# Substitutions in a minibinder against an Emticicia LytTR family regulator

The starting design was a 66-residue, three-helix minibinder that lay with its first helix against a LytTR family transcriptional regulator from Emticicia. All structures and binding outcomes described here were computed, and none was measured.

Target sequence, possibly a single domain: MNNELLITIDKHLTIRSSQILMLKADINYTHIVMEDGSSVLSSRTLGIFERRLFNQSFFRPNRSVIINLNYIVDFQQEASTIRMENDESITISRRRVKGFLKKSRNISYTNKDLSW

Starting design: QNLSDTFYIFAMYFMRVARRFVKKYGSSPEKVKELMDYLRKEAGKKMSEKELEDFLDEVRKFIAAQ

Here is the predicted structure of the unmutated complex.
Amino acid sequence: MNNELLITIDKHLTIRSSQILMLKADINYTHIVMEDGSSVLSSRTLGIFERRLFNQSFFRPNRSVIINLNYIVDFQQEASTIRMENDESITISRRRVKGFLKKSRNISYTNKDLSW
Amino acid sequence: QNLSDTFYIFAMYFMRVARRFVKKYGSSPEKVKELMDYLRKEAGKKMSEKELEDFLDEVRKFIAAQ
Repeated sequence: MNNELLITIDKHLTIRSSQILMLKADINYTHIVMEDGSSVLSSRTLGIFERRLFNQSFFRPNRSVIINLNYIVDFQQEASTIRMENDESITISRRRVKGFLKKSRNISYTNKDLSW
Repeated sequence: QNLSDTFYIFAMYFMRVARRFVKKYGSSPEKVKELMDYLRKEAGKKMSEKELEDFLDEVRKFIAAQ
């Protein structure tokens, strides 16, 4: 069973949540970074996307970004740094680390049931 | 034995590496050996020996299903 969400961006573009690598706050917009290197702007706030993606493989490690857990390549816990497939480094707030690890475990269970 | 807090992060990543490798190069015995040697080396840096055994068992199941 496919566990991804279709997301409509500003009425004229629909994307799959599986295509999203991360979402970044950009002053008055959300910059949606796609796994293929392209990007999309949305007038909706990062908080709206966080609620929309709650049951998907996403996590908000700080105020500035939401990351797709399926695209993490490294985590350095002492440095509180997450590395993404596009080679970006993301700082995770200290108070959010336990939630990050918990969600990563829960998402891995779902992937085992569907993809392994 | 309990899995470390970070095990699932690295298992997800290295399984993705394995899937891409098999899609691109196939699963002949020679290619499987290359993949398994790579995973043992690289995933072994991120996991305990027990965790690595569990992870490599999952990769072998994936390969067998191809």

On helix 1, Ile9 sat among the target's Ile72, Phe75 and Phe100, while Tyr8 and Met15 reached its C-terminal stretch at Tyr109 and Trp116. The binder's Arg16 and Arg20 formed salt bridges with target Glu85, and Lys46, on helix 2, paired with target Asp74.

## 1. Thr6 to Phe

Changing Thr6 to Phe decreased predicted affinity. Early in helix 1, threonine had rested against target Phe75, and the ring reached Gln77 and Leu101 as well. The broader contact did not explain the loss.

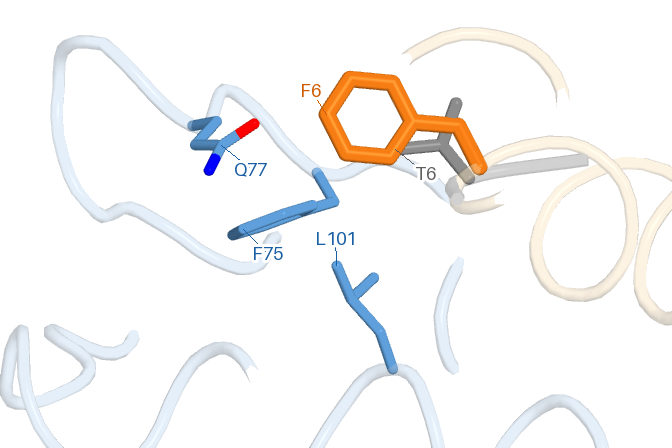
Thr6 to Phe, with the old side chain gray, the new one orange, and target Phe75, Gln77 and Leu101 blue. These views use one predicted model apiece and draw its polar contacts as dashes; the text counts only contacts that most of the models share.

## 2. Positions 5, 8, 15 and 16

Asp5 to Asn, Tyr8 to Gln, Met15 to Leu and Arg16 to Trp together lowered predicted affinity sharply. The original residues had engaged target Leu101, Tyr109, Trp116 and Glu85, respectively. This design could not be placed reliably, and no single substitution could be blamed.

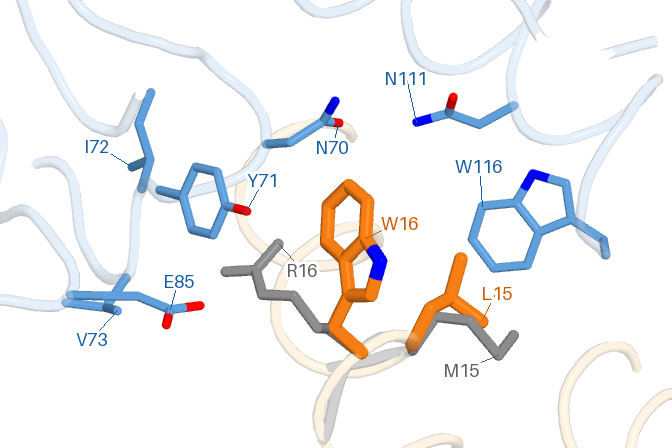
Arg16 to Trp and Met15 to Leu, laid onto the earlier pose near target Glu85 and Trp116.

## 3. Positions 13 and 54

With Tyr13 to His and Asp54 to Glu, the design was expected to be a stronger binder and became the best design so far. His13 kept tyrosine's contact with target Val73, while position 54, on helix 3, stayed off the interface. Elsewhere, the binder's Met15 and Phe55 gained packing against target Tyr109, and Arg19 hydrogen-bonded to that residue's backbone, suggesting an indirect benefit from either substitution or both.

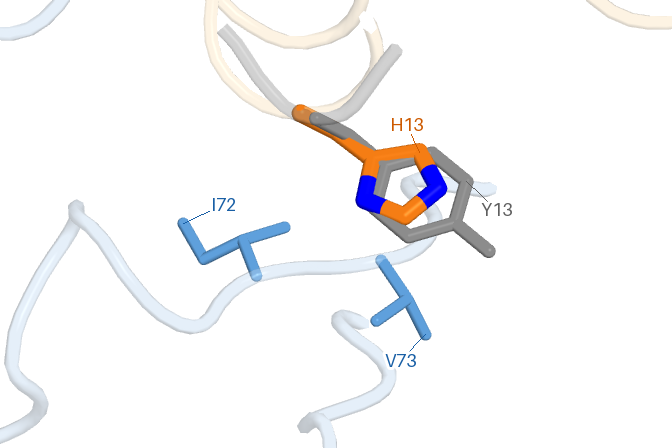
Tyr13 to His beside target Ile72 and Val73.

## 4. Met12 to Arg

Predicted affinity increased with Met12 to Arg, which was carried forward. Midway along helix 1, methionine had lain against target Leu69, Asn70 and Ile107. Arginine kept most of that packing, reached Tyr109, and hydrogen-bonded to the target's Ser104 side chain and the backbone of Ser104 and Ile107. Its guanidinium probably satisfied carbonyls exposed where the target's helix ends, which methionine cannot do.

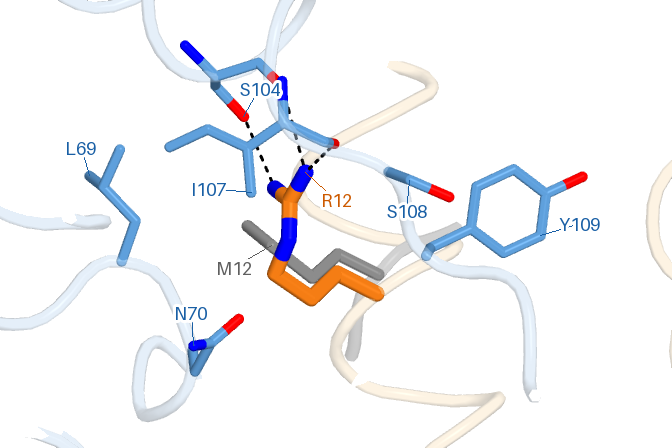
Met12 to Arg among target Asn70, Ser104, Ile107 and Tyr109.

## 5. Positions 3, 10, 16 and 62

Leu3 to Phe, Phe10 to Tyr, Arg16 to Leu and Phe62 to Gln raised predicted affinity, and all four entered the best design so far. Tyr10's added hydroxyl allowed hydrogen bonds to target Asp74 and the Phe75 backbone. Leu16 gave up arginine's polar contacts with target Asn70 and Glu85 but still leaned on Tyr71. Gln62, on helix 3, gathered around target Trp116 with the binder's Met15, Arg19 and Val22, while Phe3 made no lasting contact. The credit belonged to the combination.

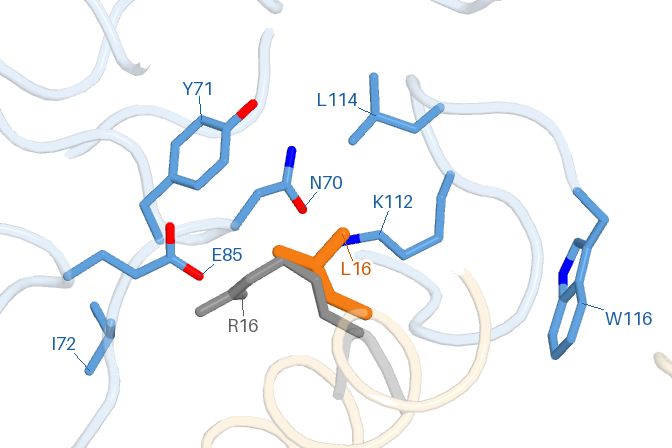
Arg16 to Leu near target Asn70, Tyr71 and Glu85.

## 6. Positions 5, 7, 16 and 20

The design carrying Asp5 to Val, Phe7 to Tyr, Leu16 to Tyr and Arg20 to Tyr was expected to be a much weaker binder. The replaced residues had met target Leu101, Tyr109, Tyr71 and Glu85, respectively. Added bulk and the loss of Arg20's charge may have hurt, but no dependable pose emerged to show how.

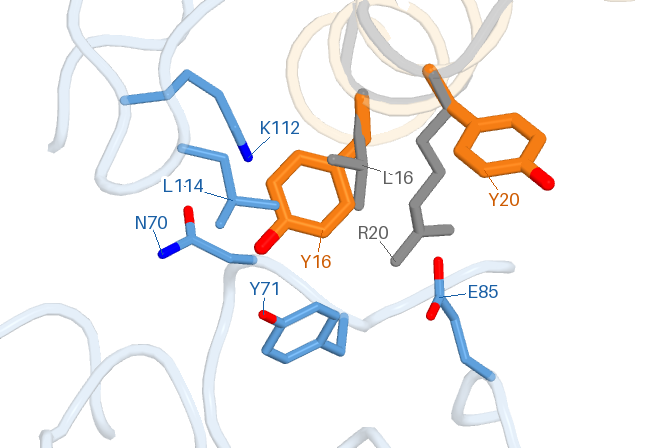
Leu16 to Tyr and Arg20 to Tyr, laid onto the earlier pose near target Tyr71 and Glu85.

## 7. Positions 10, 12, 13 and 46

Predicted affinity fell steeply with Tyr10 to Phe, Arg12 to Phe, His13 to Arg and Lys46 to Tyr. These substitutions removed the groups that had bonded to target Asp74, Phe75, Ser104 and Ile107, and replaced the ring lying on Val73. Lost polar anchoring was a plausible cause, though the binder's placement was uncertain.

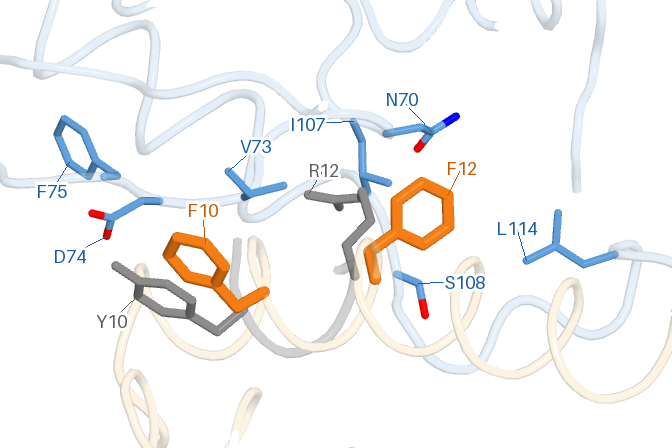
Arg12 to Phe and Tyr10 to Phe with target Asn70, Asp74, Phe75 and Ile107.

## 8. Positions 6, 10, 16 and 41

Combining Thr6 to His, Tyr10 to Trp, Leu16 to Arg and Lys41 to Glu greatly decreased predicted affinity. His6 gained a hydrogen bond to target Gln77, Arg16 recovered its salt bridge to target Glu85, and Glu41 stayed clear of the interface. However, Trp10 lacked tyrosine's hydrogen bonds, and Lys46 parted from target Asp74. Those losses may have outweighed the gains.

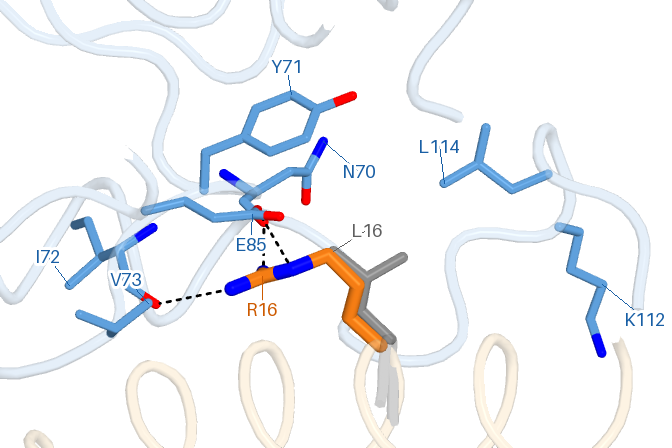
Leu16 to Arg near target Asn70, Tyr71, Ile72 and Glu85.

## 9. Glu58 to Val

Glu58 to Val left predicted affinity essentially unchanged and was not kept. On helix 3, glutamate had touched target Tyr109 and Thr110, whereas valine met only Tyr109. Neither the charge nor the longer reach seemed important.

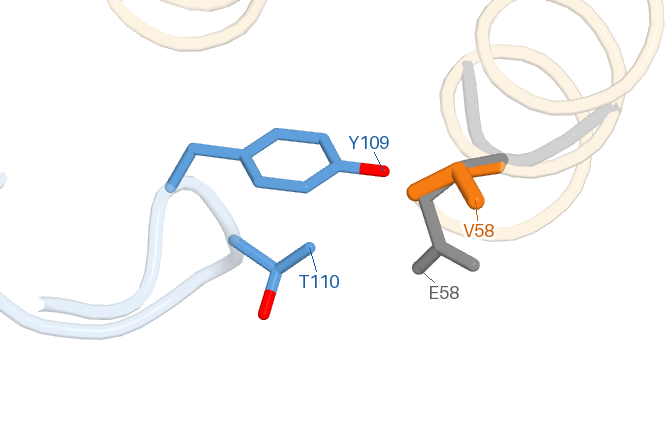
Glu58 to Val beside target Tyr109 and Thr110.

## 10. Positions 12 and 16

Arg12 to Tyr with Leu16 to Gly gave a design expected to be a far weaker binder. Tyr12 packed against target Ser57, Leu69, Asn70 and Ile107 without reproducing arginine's hydrogen bonds. Gly16 lost the contact with target Tyr71, and glycine also tends to destabilize helices. Either change could have been costly.

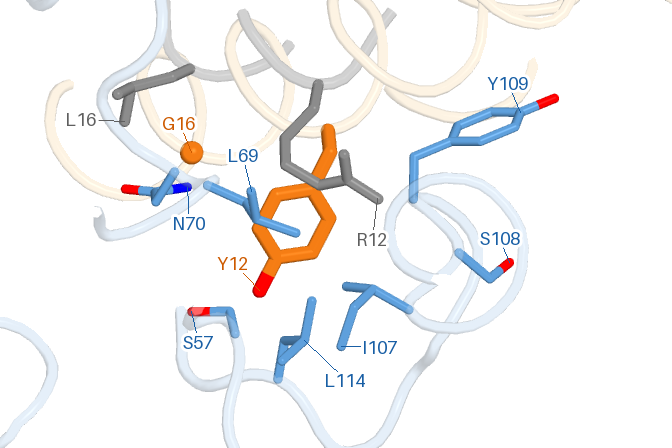
Arg12 to Tyr and Leu16 to Gly with target Ser57, Leu69, Asn70 and Ile107.

## 11. Positions 12, 15, 46 and 58

Arg12 to Asp, Met15 to Glu, Lys46 to Asn and Glu58 to Asn brought a large decrease in predicted affinity, and the binding geometry was unresolved. On chemical grounds, Asp12 could not donate hydrogen bonds to the target's backbone, Glu15 would suit its Tyr109 and Trp116 rings poorly, and Asn46 could not form a salt bridge with its Asp74.

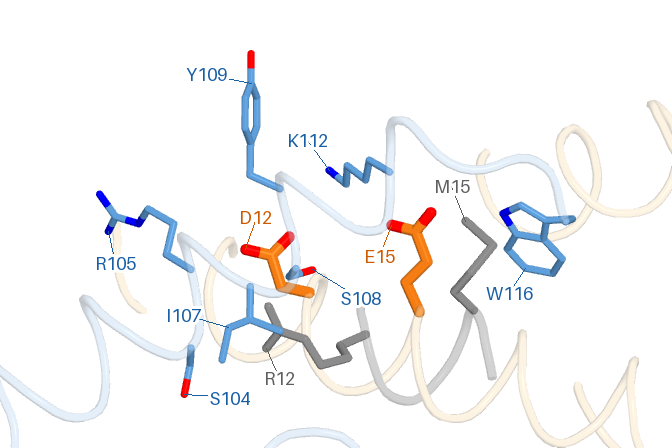
Arg12 to Asp and Met15 to Glu with target Ser104, Ile107, Tyr109 and Trp116.

## 12. Positions 10 and 19

After Tyr10 to His and Arg19 to Asp, predicted affinity was much lower. His10 still hydrogen-bonded to target Asp74 but missed the Phe75 backbone. Asp19 lost arginine's hold on the target's Thr110 backbone and Trp116. The binder's Arg12 and Leu16 also shed contacts, suggesting a disturbance along helix 1.

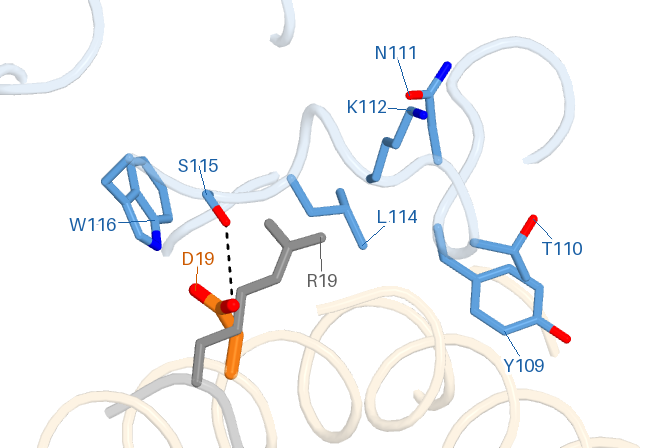
Arg19 to Asp near target Thr110 and Trp116.

## 13. Positions 10 and 61

Tyr10 to Arg and Lys61 to Arg decreased predicted affinity markedly. Position 61 had no stable target contact before or after. Arg10 gained a salt bridge with target Asp74 but lost the bond to the Phe75 backbone, and Arg12 released the side chain of target Ser104. Charge pairing was apparently a poor replacement for tyrosine's fit, although that substitution was not tested alone.

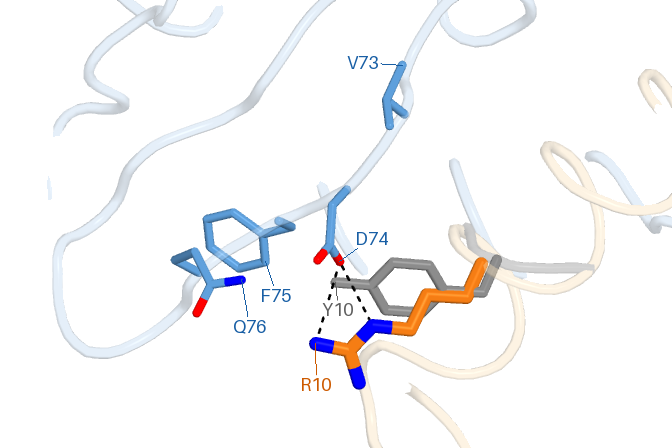
Tyr10 to Arg beside target Asp74 and Phe75.

## 14. Positions 8 and 20

With Tyr8 to Leu and Arg20 to Tyr, the design was expected to be a much weaker binder. Leu8 still touched target Arg105 and Tyr109, but Tyr20 lost the salt bridge to target Glu85, and Leu16 came away from target Tyr71. Both designs containing Tyr20 fared badly, implicating that bridge without isolating it.

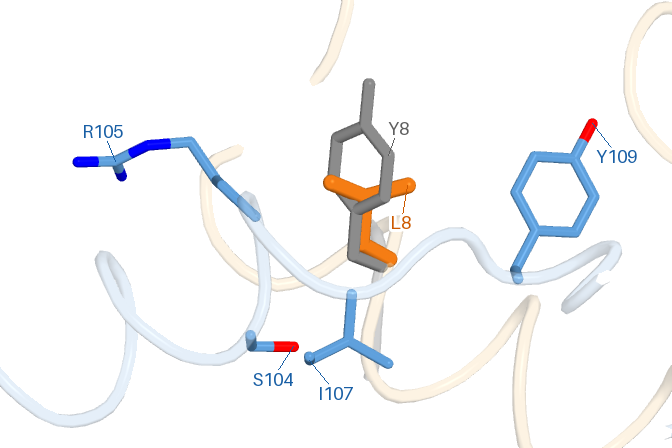
Tyr8 to Leu against target Arg105 and Tyr109.

## 15. Positions 5 and 46

Asp5 to Pro and Lys46 to Phe made little difference to predicted affinity, and neither was retained. In the loop before helix 1, proline preserved aspartate's contact with target Leu101. Phe46 only grazed target Asp74, so the lysine's salt bridge appeared dispensable, unless other changes compensated.

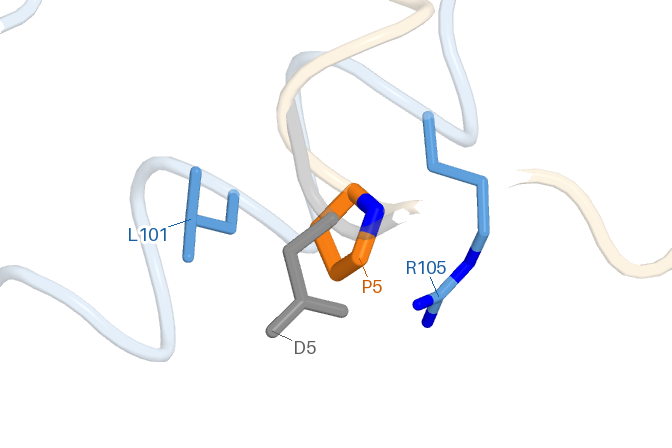
Asp5 to Pro near target Leu101 and Arg105.

## 16. Tyr10 to Gly

Tyr10 to Gly decreased predicted affinity. Glycine kept none of the contacts with target Asp74 and Phe75. This single substitution supported a role for the tyrosine, though a more flexible helix may also have contributed.

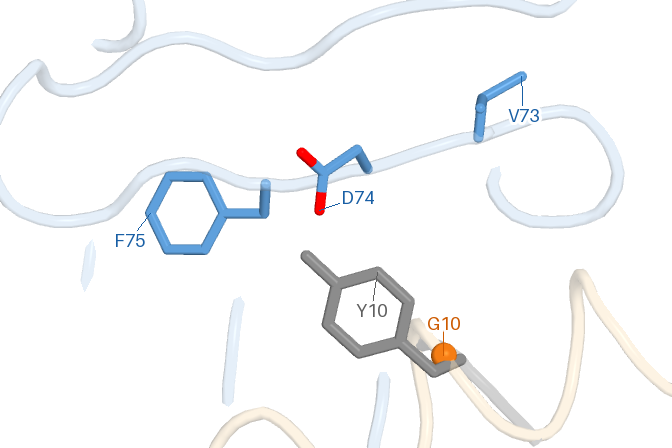
Tyr10 to Gly opposite target Val73, Asp74 and Phe75.

## The final design and what the target wants

Design 5 was the best overall and was expected to be a far stronger binder than the start. It carried Leu3 to Phe, Phe10 to Tyr, Met12 to Arg, Tyr13 to His, Arg16 to Leu, Asp54 to Glu and Phe62 to Gln.

Final sequence: QNFSDTFYIYARHFMLVARRFVKKYGSSPEKVKELMDYLRKEAGKKMSEKELEEFLDEVRKQIAAQ

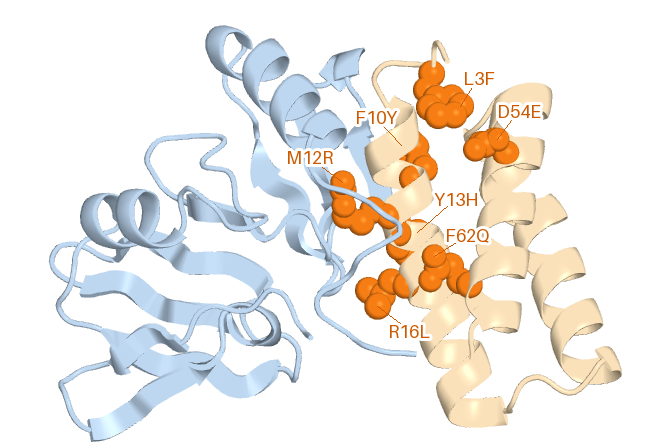
The final complex, with the target pale blue, the binder pale orange, and side chains that differ from the start as orange spheres.

The predictions favored an interface carried by helix 1, with hydrophobic packing flanked by well-placed hydrogen bonds. The clearest preferences were arginine at binder position 12, bonding to target Ser104 and Ile107, and tyrosine at 10, bonding to target Asp74 and the Phe75 backbone. Ile9, never varied, occupied the hydrophobic patch. Grouped substitutions gave softer support to binder His13 on target Val73, Leu16 on target Tyr71, Arg20 opposite target Glu85, and Tyr8, Met15, Arg19 and Gln62 around target Tyr109 and Trp116.

Binder positions 5, 46 and 58 tolerated some change. The predictions disfavored phenylalanine at 6, every replacement tried for Tyr10 or Arg12, and combinations placing acids at 15 or 19 or tyrosine at 20. Extra packing or a new salt bridge did not by itself ensure higher predicted affinity.